# Mutating a nanobody against a Cupriavidus bacteriophage protein

The target is a bacteriophage protein from Cupriavidus, possibly a single domain of it, and the binder is a 116-residue nanobody. All structures and outcomes here are computed predictions, untested by experiment.

Target sequence: MSAELPIAAAHPPGTPEHTSADAGTTSPAAAGLRPIERFNSDERLSRIVPQTDAGAVASYCSKFARDFLGAHLYFCSAKFTVARGGKVKALDDAFREAEAWFDAMMGSFTDRHQIEFALAYIDIPVKITHQFAGRLLRLVRKYDRLFAATLFCSAAGSVSSTEREEVMQLAAKRIAGIHLLCIPDNDKYAADGTRLPNNHELKD

Starting design: QLQLVESGGGLVQAGGSMRLSCAASGSISRSSMGWHRQAPGKQRELVAAILFGYTYYDDSVKGRFTISRDNTKNTVYLQMNSLKVEDTAVYYCARFGYGRSPDIYWGQGTQVTVSS

Computed backbone of the complex, before any changes:
Amino acid sequence: MSAELPIAAAHPPGTPEHTSADAGTTSPAAAGLRPIERFNSDERLSRIVPQTDAGAVASYCSKFARDFLGAHLYFCSAKFTVARGGKVKALDDAFREAEAWFDAMMGSFTDRHQIEFALAYIDIPVKITHQFAGRLLRLVRKYDRLFAATLFCSAAGSVSSTEREEVMQLAAKRIAGIHLLCIPDNDKYAADGTRLPNNHELKD
Amino acid sequence: QLQLVESGGGLVQAGGSMRLSCAASGSISRSSMGWHRQAPGKQRELVAAILFGYTYYDDSVKGRFTISRDNTKNTVYLQMNSLKVEDTAVYYCARFGYGRSPDIYWGQGTQVTVSS
């Protein structure tokens, strides 16, 4: 029982935190470096870029995490950059709900006797262009931890393969929910993040 | 450049069924795909999507419409059952951004008209 792993070249450890540098940055998608205090305002939309603008590295053991981030991280990042108003609130709420779901689900599996064994991790170089992109990377890390925890429980016989599959399908759905909000739908959002009916015009 | 071509639209009576197809000029096996529609005088809205690990349906079509994909034919389908007059619209296929590209590719659209 081992994950399929091509052996990746070693990457430097950790990305240092970075305070605002007046880089006079370029395009909206390229992101500047600065702290964010009020990202829920259209007029205060800000970007976070790691100090190591040459890239950051995230490590994952599941095929899902690698495939999802490789396929969709930059699409979502571009959409995060242009989100405004109630859309930003809807994204923040979706992240909070997903984060809470993963934390609760992990609690369900940490109370069981576990057998641990080595899993192969793959380093994924990424460029973080928005705070929600960093949040998405951390959310996918929660998925990856649940993937490992349920695999260990399954190997120990405390979780059936059917139960594990159901949990991991729900976990994938939580990640996909963030991706779904990035898909163009022309939906209007109220300031509280509520999606408005298609025949409703939003005047603000 | 990826091309998407929709087909299968036309006129159908309320309560009827129709299947739309979206043929892609390249592989879509790992892409997120969707169907949008635009009714006269309204904005384009998301109807259904195949996302990574998840299938989405708008509440107005849930239980009546089914999105599916045939990777060997690079084709996405929308099976529409129990059609209603309010389903009348131009239906567009889309492939959402993939890899390092945030671009969205749209098909030309196919008209679906549901008569009472």

Numbering runs sequentially along each chain, not by an antibody scheme. Residues belong to the binder unless marked as the target's.

The starting design sits on a mostly helical surface. In CDR1, Arg30 forms a salt bridge with target Asp67, and Ser32 hydrogen-bonds to target His72. In CDR2, Leu51 lies against target Ala176, His179, Leu180 and Ile183, while Phe52 covers target Phe64, Asp67, Phe68 and His72. In CDR3, Phe96 and Ile104 both meet target Phe75 and Pro184, and Gly99 makes a backbone hydrogen bond with target Ala71. Framework residues extend the interface toward the target's C-terminus.

Each mutant is compared with the reference, the best design so far.

## 1. Serine 32 to glycine

With serine 32 changed to glycine, the modelled interface deteriorates. The side-chain hydrogen bond to target His72 disappears, the binder shifts, and His36 loses its bond to the backbone of target Pro184. New backbone bonds from Arg30 and Leu46 apparently do not compensate.

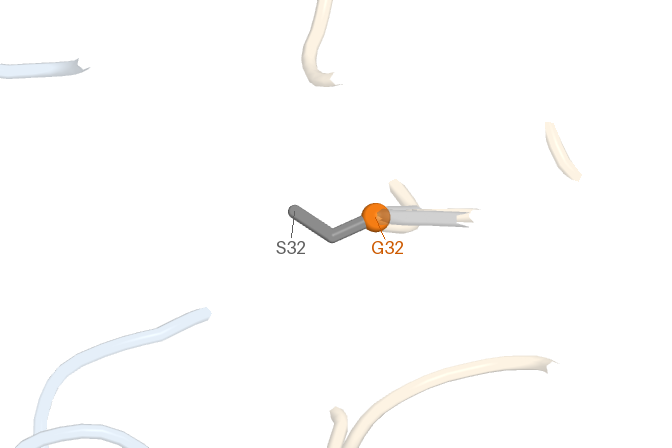
Serine 32 to glycine, old binder overlaid on the new pose, with the old residue gray, the new orange and no target residue (otherwise blue) near enough to draw. In every panel, a dashed line is a polar contact in that particular model; the text counts only contacts that most of the models share.

## 2. Serine 32 to lysine

Mutating serine 32 to lysine is predicted to weaken binding greatly. No reliable pose emerges, so new contacts cannot be read. A long, positively charged side chain may fit poorly where a small hydroxyl meets target His72. The starting design remains the reference.

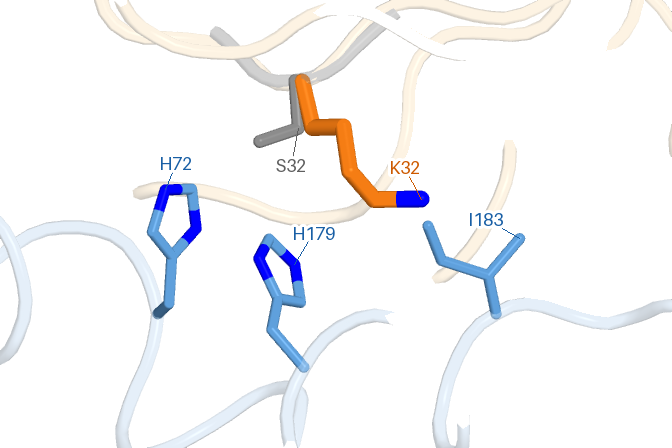
Serine 32 to lysine, overlaid on the earlier pose beside target His72, His179 and Ile183.

## 3. Phenylalanine 96 to tyrosine

The phenylalanine 96 to tyrosine mutant is predicted to bind more tightly and becomes the reference. The ring stays against target Phe75 and Ile183, while its contact with target Pro184 lapses, as does the His36 hydrogen bond. The added hydroxyl has no evident partner, so the contacts leave the gain unexplained.

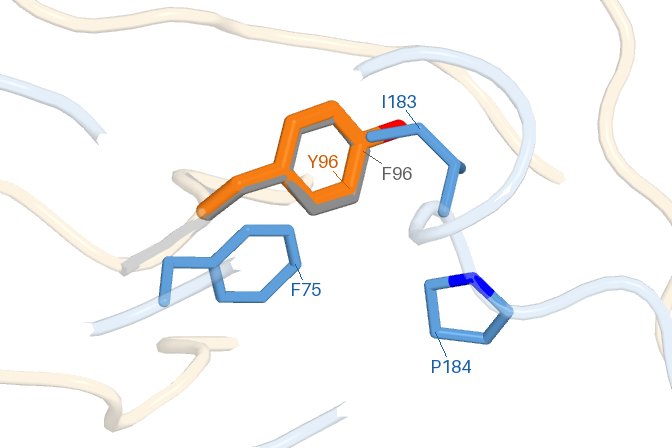
Phenylalanine 96 to tyrosine, old binder overlaid on the new pose, with target Phe75, Ile183 and Pro184.

## 4. Serine 32 to glutamine

Changing serine 32 to glutamine leaves predicted binding about the same, and serine stays. In the current reference, serine only grazes target His72 and His179, whereas glutamine rests on target His179 and Ile183. The pose shifts and Leu51 trades partners. A longer neutral residue evidently fits, hinting that lysine's difficulty involves charge.

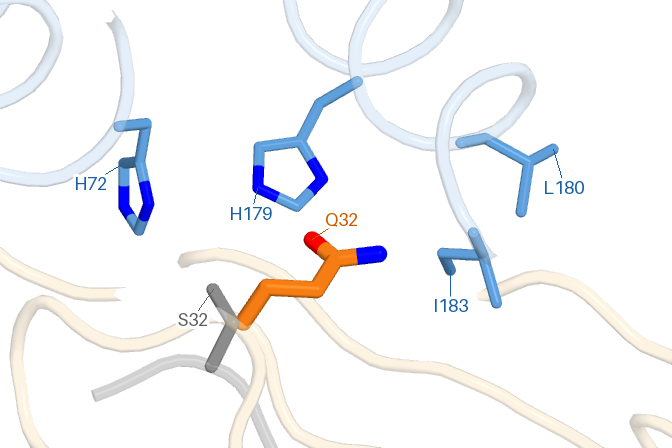
Serine 32 to glutamine among target His72, His179, Leu180 and Ile183.

## 5. Arginine 100 to tyrosine

The arginine 100 to tyrosine mutant roughly matches the reference in silico and is set aside. Tyrosine keeps the contact with target Tyr74 and adds target Pro16. In the shifted pose, Gly99 gains a backbone bond to target Gly70 but Ile104 leaves target Pro184, changes that may cancel.

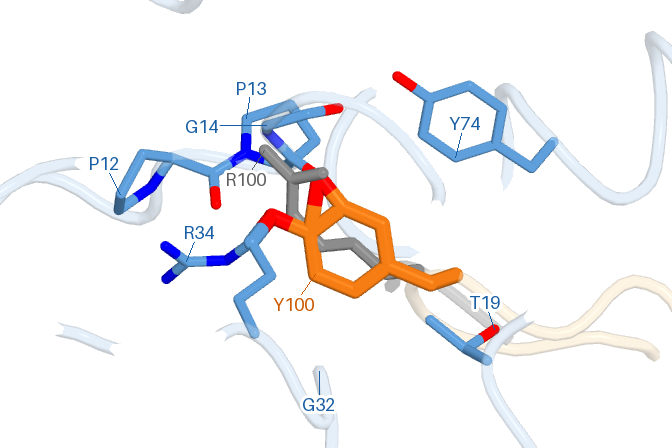
Arginine 100 to tyrosine, old binder overlaid on the new pose, with target residues including Pro12, Pro13, Arg34 and Tyr74.

## 6. Tyrosine 98 to valine

After mutating tyrosine 98 to valine, the modelled interaction is essentially unchanged, so tyrosine is kept. Packing against target Ala71 dwindles to a light touch on target Gly70 and Ala71, while a shift brings Leu51 onto target Ala176. The ring seems to contribute little.

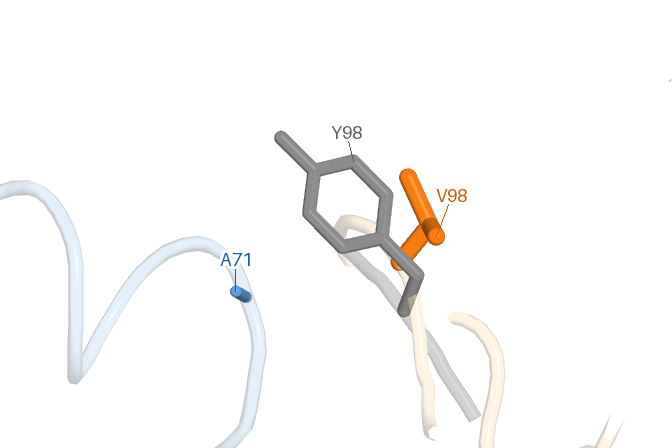
Tyrosine 98 to valine beside target Ala71.

## 7. Glycine 97 to tyrosine

With glycine 97 changed to tyrosine, the modelled interface deteriorates sharply, and the mutation is dropped. Glycine lightly brushes target Ala71, His72 and Phe75, whereas the mutant cannot be placed reliably. There may be no room for a ring, or the loop may need glycine's backbone freedom.

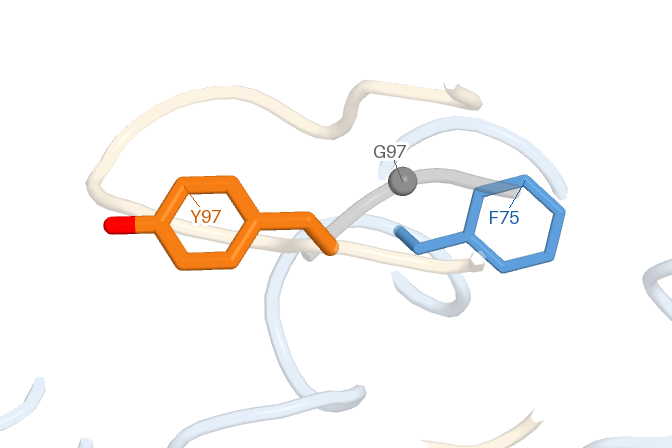
Glycine 97 to tyrosine beside target Phe75.

## 8. Tyrosine 98 to threonine

Mutating tyrosine 98 to threonine makes little difference to predicted binding, and the reference stands. Threonine scarcely reaches target Ala71. As the binder shifts, Tyr96 gains a backbone hydrogen bond to target His72 and Ile104 loses target Pro184. Like valine, threonine suggests a tolerant position.

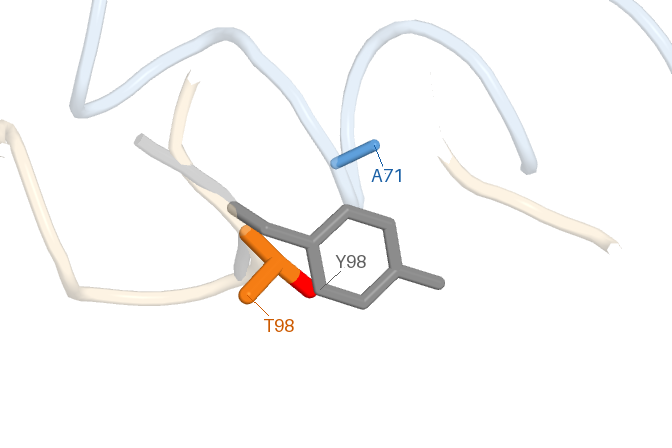
Tyrosine 98 to threonine next to target Ala71.

## 9. Isoleucine 104 to arginine

The isoleucine 104 to arginine mutant is predicted to bind about as tightly as the reference and is not adopted. Arginine keeps target Phe75 and exchanges target Pro184 for a salt bridge with target Asp185. Repulsion from nearby target Lys79, and loss of the Gly99 backbone bond as the pose moves, may offset that bridge.

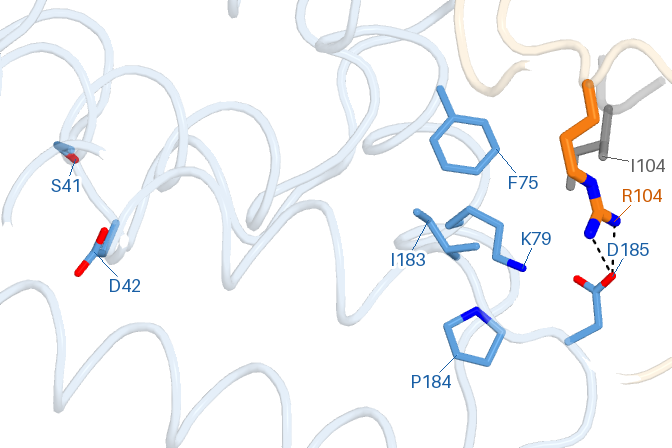
Isoleucine 104 to arginine with target residues including Phe75, Lys79, Pro184 and Asp185.

## 10. Glycine 97 to phenylalanine

The glycine 97 to phenylalanine mutant underperforms by a wide margin in silico and is discarded. Glycine's light contacts again give way to an uncertain pose. Phenylalanine lacks tyrosine's hydroxyl, so that group is unlikely to explain the earlier loss.

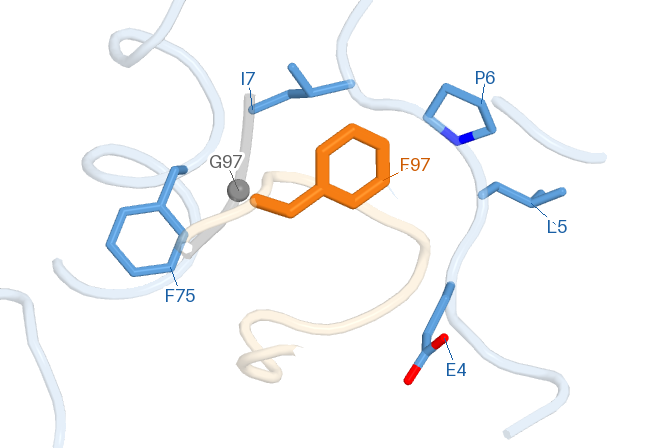
Glycine 97 to phenylalanine with target Glu4, Leu5, Pro6, Ile7 and Phe75.

## 11. Glycine 97 to leucine

Changing glycine 97 to leucine makes the modelled interaction far weaker, so glycine stays. No dependable pose appears even without an aromatic ring. This points to a general limit on bulk near target Phe75, or to a loop shape that requires glycine.

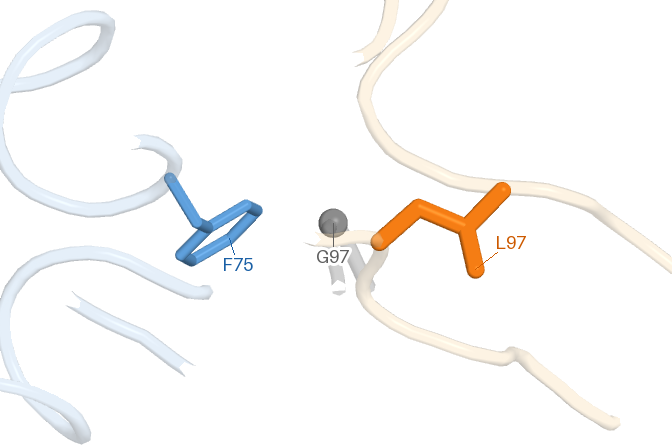
Glycine 97 to leucine next to target Phe75.

## 12. Glycine 53 to glutamate

Mutating glycine 53 to glutamate is predicted to strengthen binding, and it joins Tyr96 in the reference. Neither residue contacts the target consistently. Elsewhere, Arg30 gains a backbone hydrogen bond to target His72 and Ser32 bonds to target His179. Leu51 swaps target Ile183 for target His72, and Phe52 loses some packing. The benefit may be indirect, perhaps through the shape of CDR2.

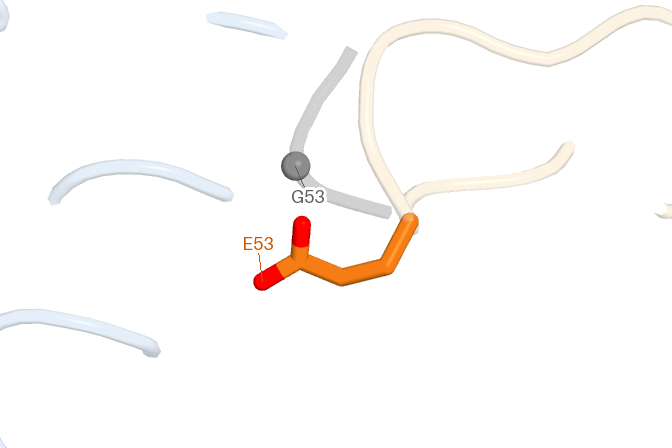
Glycine 53 to glutamate, with no target residue close enough to draw.

## 13. Tyrosine 96 to lysine

With tyrosine 96 changed to lysine, predicted binding holds level, and tyrosine is retained. Lysine still lies against target Phe75 and Ile183, plausibly using its hydrocarbon stem in place of the ring. The shifted pose adds hydrogen bonds between Asp103 and target Ser46 but breaks the one between Ser32 and target His179.

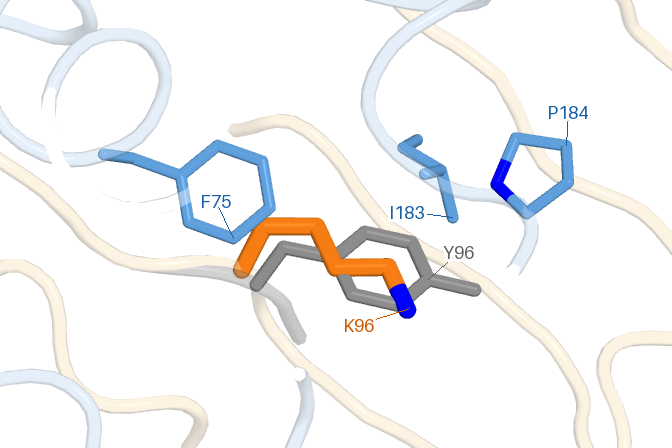
Tyrosine 96 to lysine beside target Phe75, Ile183 and Pro184.

## 14. Isoleucine 50 to valine

The isoleucine 50 to valine mutant performs much like the reference in silico and is not carried forward. Both side chains only skim target Leu180, and other contacts are unchanged. The missing methyl group appears unimportant to the interface.

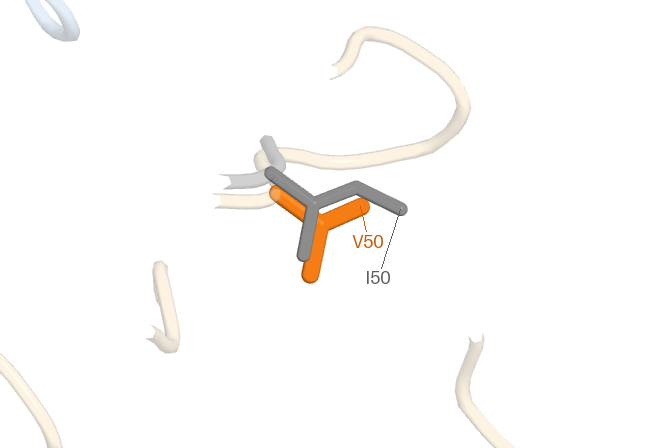
Isoleucine 50 to valine, with no target residue within drawing range.

## 15. Leucine 51 to valine

On changing leucine 51 to valine, the modelled interface improves, and this mutant becomes the reference. Valine keeps target His72 and Ala176, gives up target Phe68 and His179, and picks up target Leu180. Phe52 regains target Phe68, and Asp103 hydrogen-bonds to target Ser46. The shorter hydrophobic side chain may let the loops settle better against the helices.

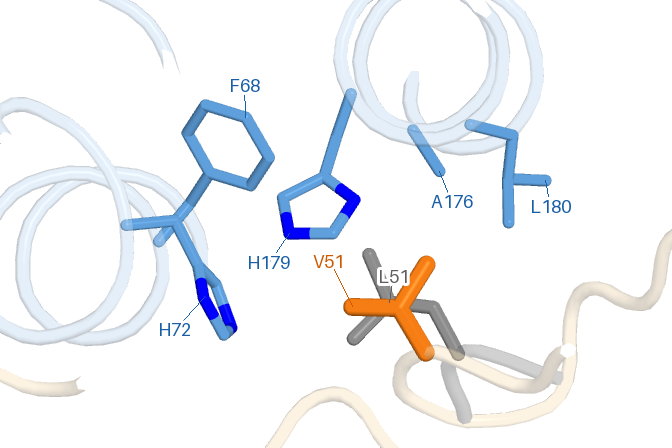
Leucine 51 to valine among target Phe68, His72, Ala176, His179 and Leu180.

## 16. Arginine 30 to lysine

Mutating arginine 30 to lysine leaves the modelled interaction about as strong, and arginine stays. Lysine preserves the packing and salt bridge with target Asp67 and the backbone bond to target His72, although it approaches the like charge of target Lys63. Either positive residue seems to serve.

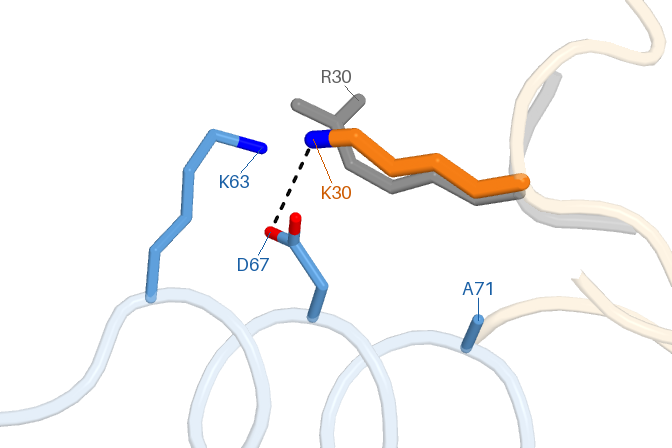
Arginine 30 to lysine near target Lys63, Asp67 and Ala71.

## 17. Tyrosine 96 to glutamate

The tyrosine 96 to glutamate mutant is predicted to bind much more weakly and is rejected. Glutamate still meets target Phe75 and Ile183, but the binder shifts, separating Asp103 from target Ser46 and Ile104 from target Leu45. Since lysine is tolerated, the cost may lie in burying a carboxylate on this hydrophobic patch, whereas lysine's longer stem could hold its charge clear.

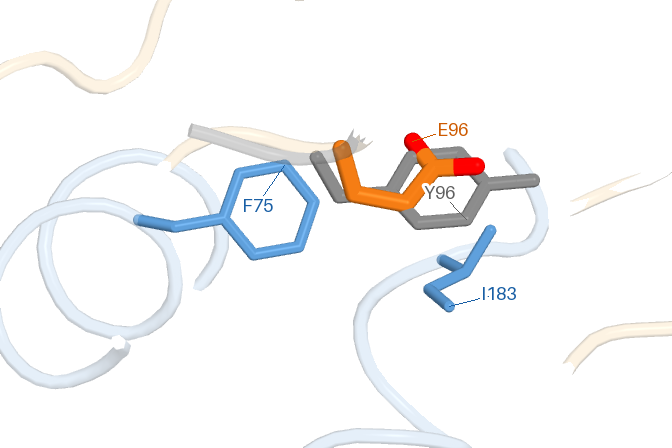
Tyrosine 96 to glutamate beside target Phe75 and Ile183.

## The final design and what the target favors

The best design combines phenylalanine 96 to tyrosine, glycine 53 to glutamate and leucine 51 to valine. It far outperforms the starting design in silico, and its interface is predicted with confidence.

Final design: QLQLVESGGGLVQAGGSMRLSCAASGSISRSSMGWHRQAPGKQRELVAAIVFEYTYYDDSVKGRFTISRDNTKNTVYLQMNSLKVEDTAVYYCARYGYGRSPDIYWGQGTQVTVSS

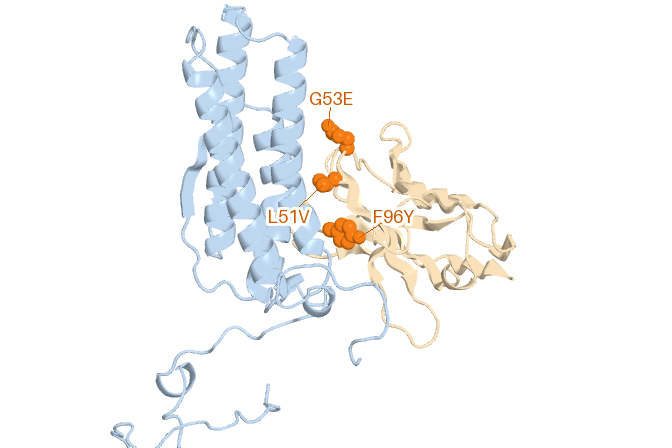
The final complex, with the target pale blue, the binder pale orange and the mutated side chains as orange spheres.

The predictions favor hydrophobic cover of the target's helices. Tyrosine suits position 96 against target Phe75 and Ile183, with lysine a comparable substitute. Compact valine is preferred to leucine at 51, beside the aromatic Phe52 on target Phe64 and Phe68. Glutamate is favored over glycine at 53, despite lacking a steady contact.

Polar contacts surround this packing: a positive residue at 30 for target Asp67, serine at 32 for target His179, Asp103 for target Ser46, and the Gly99 backbone for target Ala71. The roles of Phe52, Gly99 and Asp103 rest on modelled contacts alone. Positions 50, 98, 100 and 104 accept the substitutions tried without clear benefit, as does 32 with glutamine.

The predictions argue against glycine or lysine at 32, glutamate at 96, and bulky side chains in place of Gly97.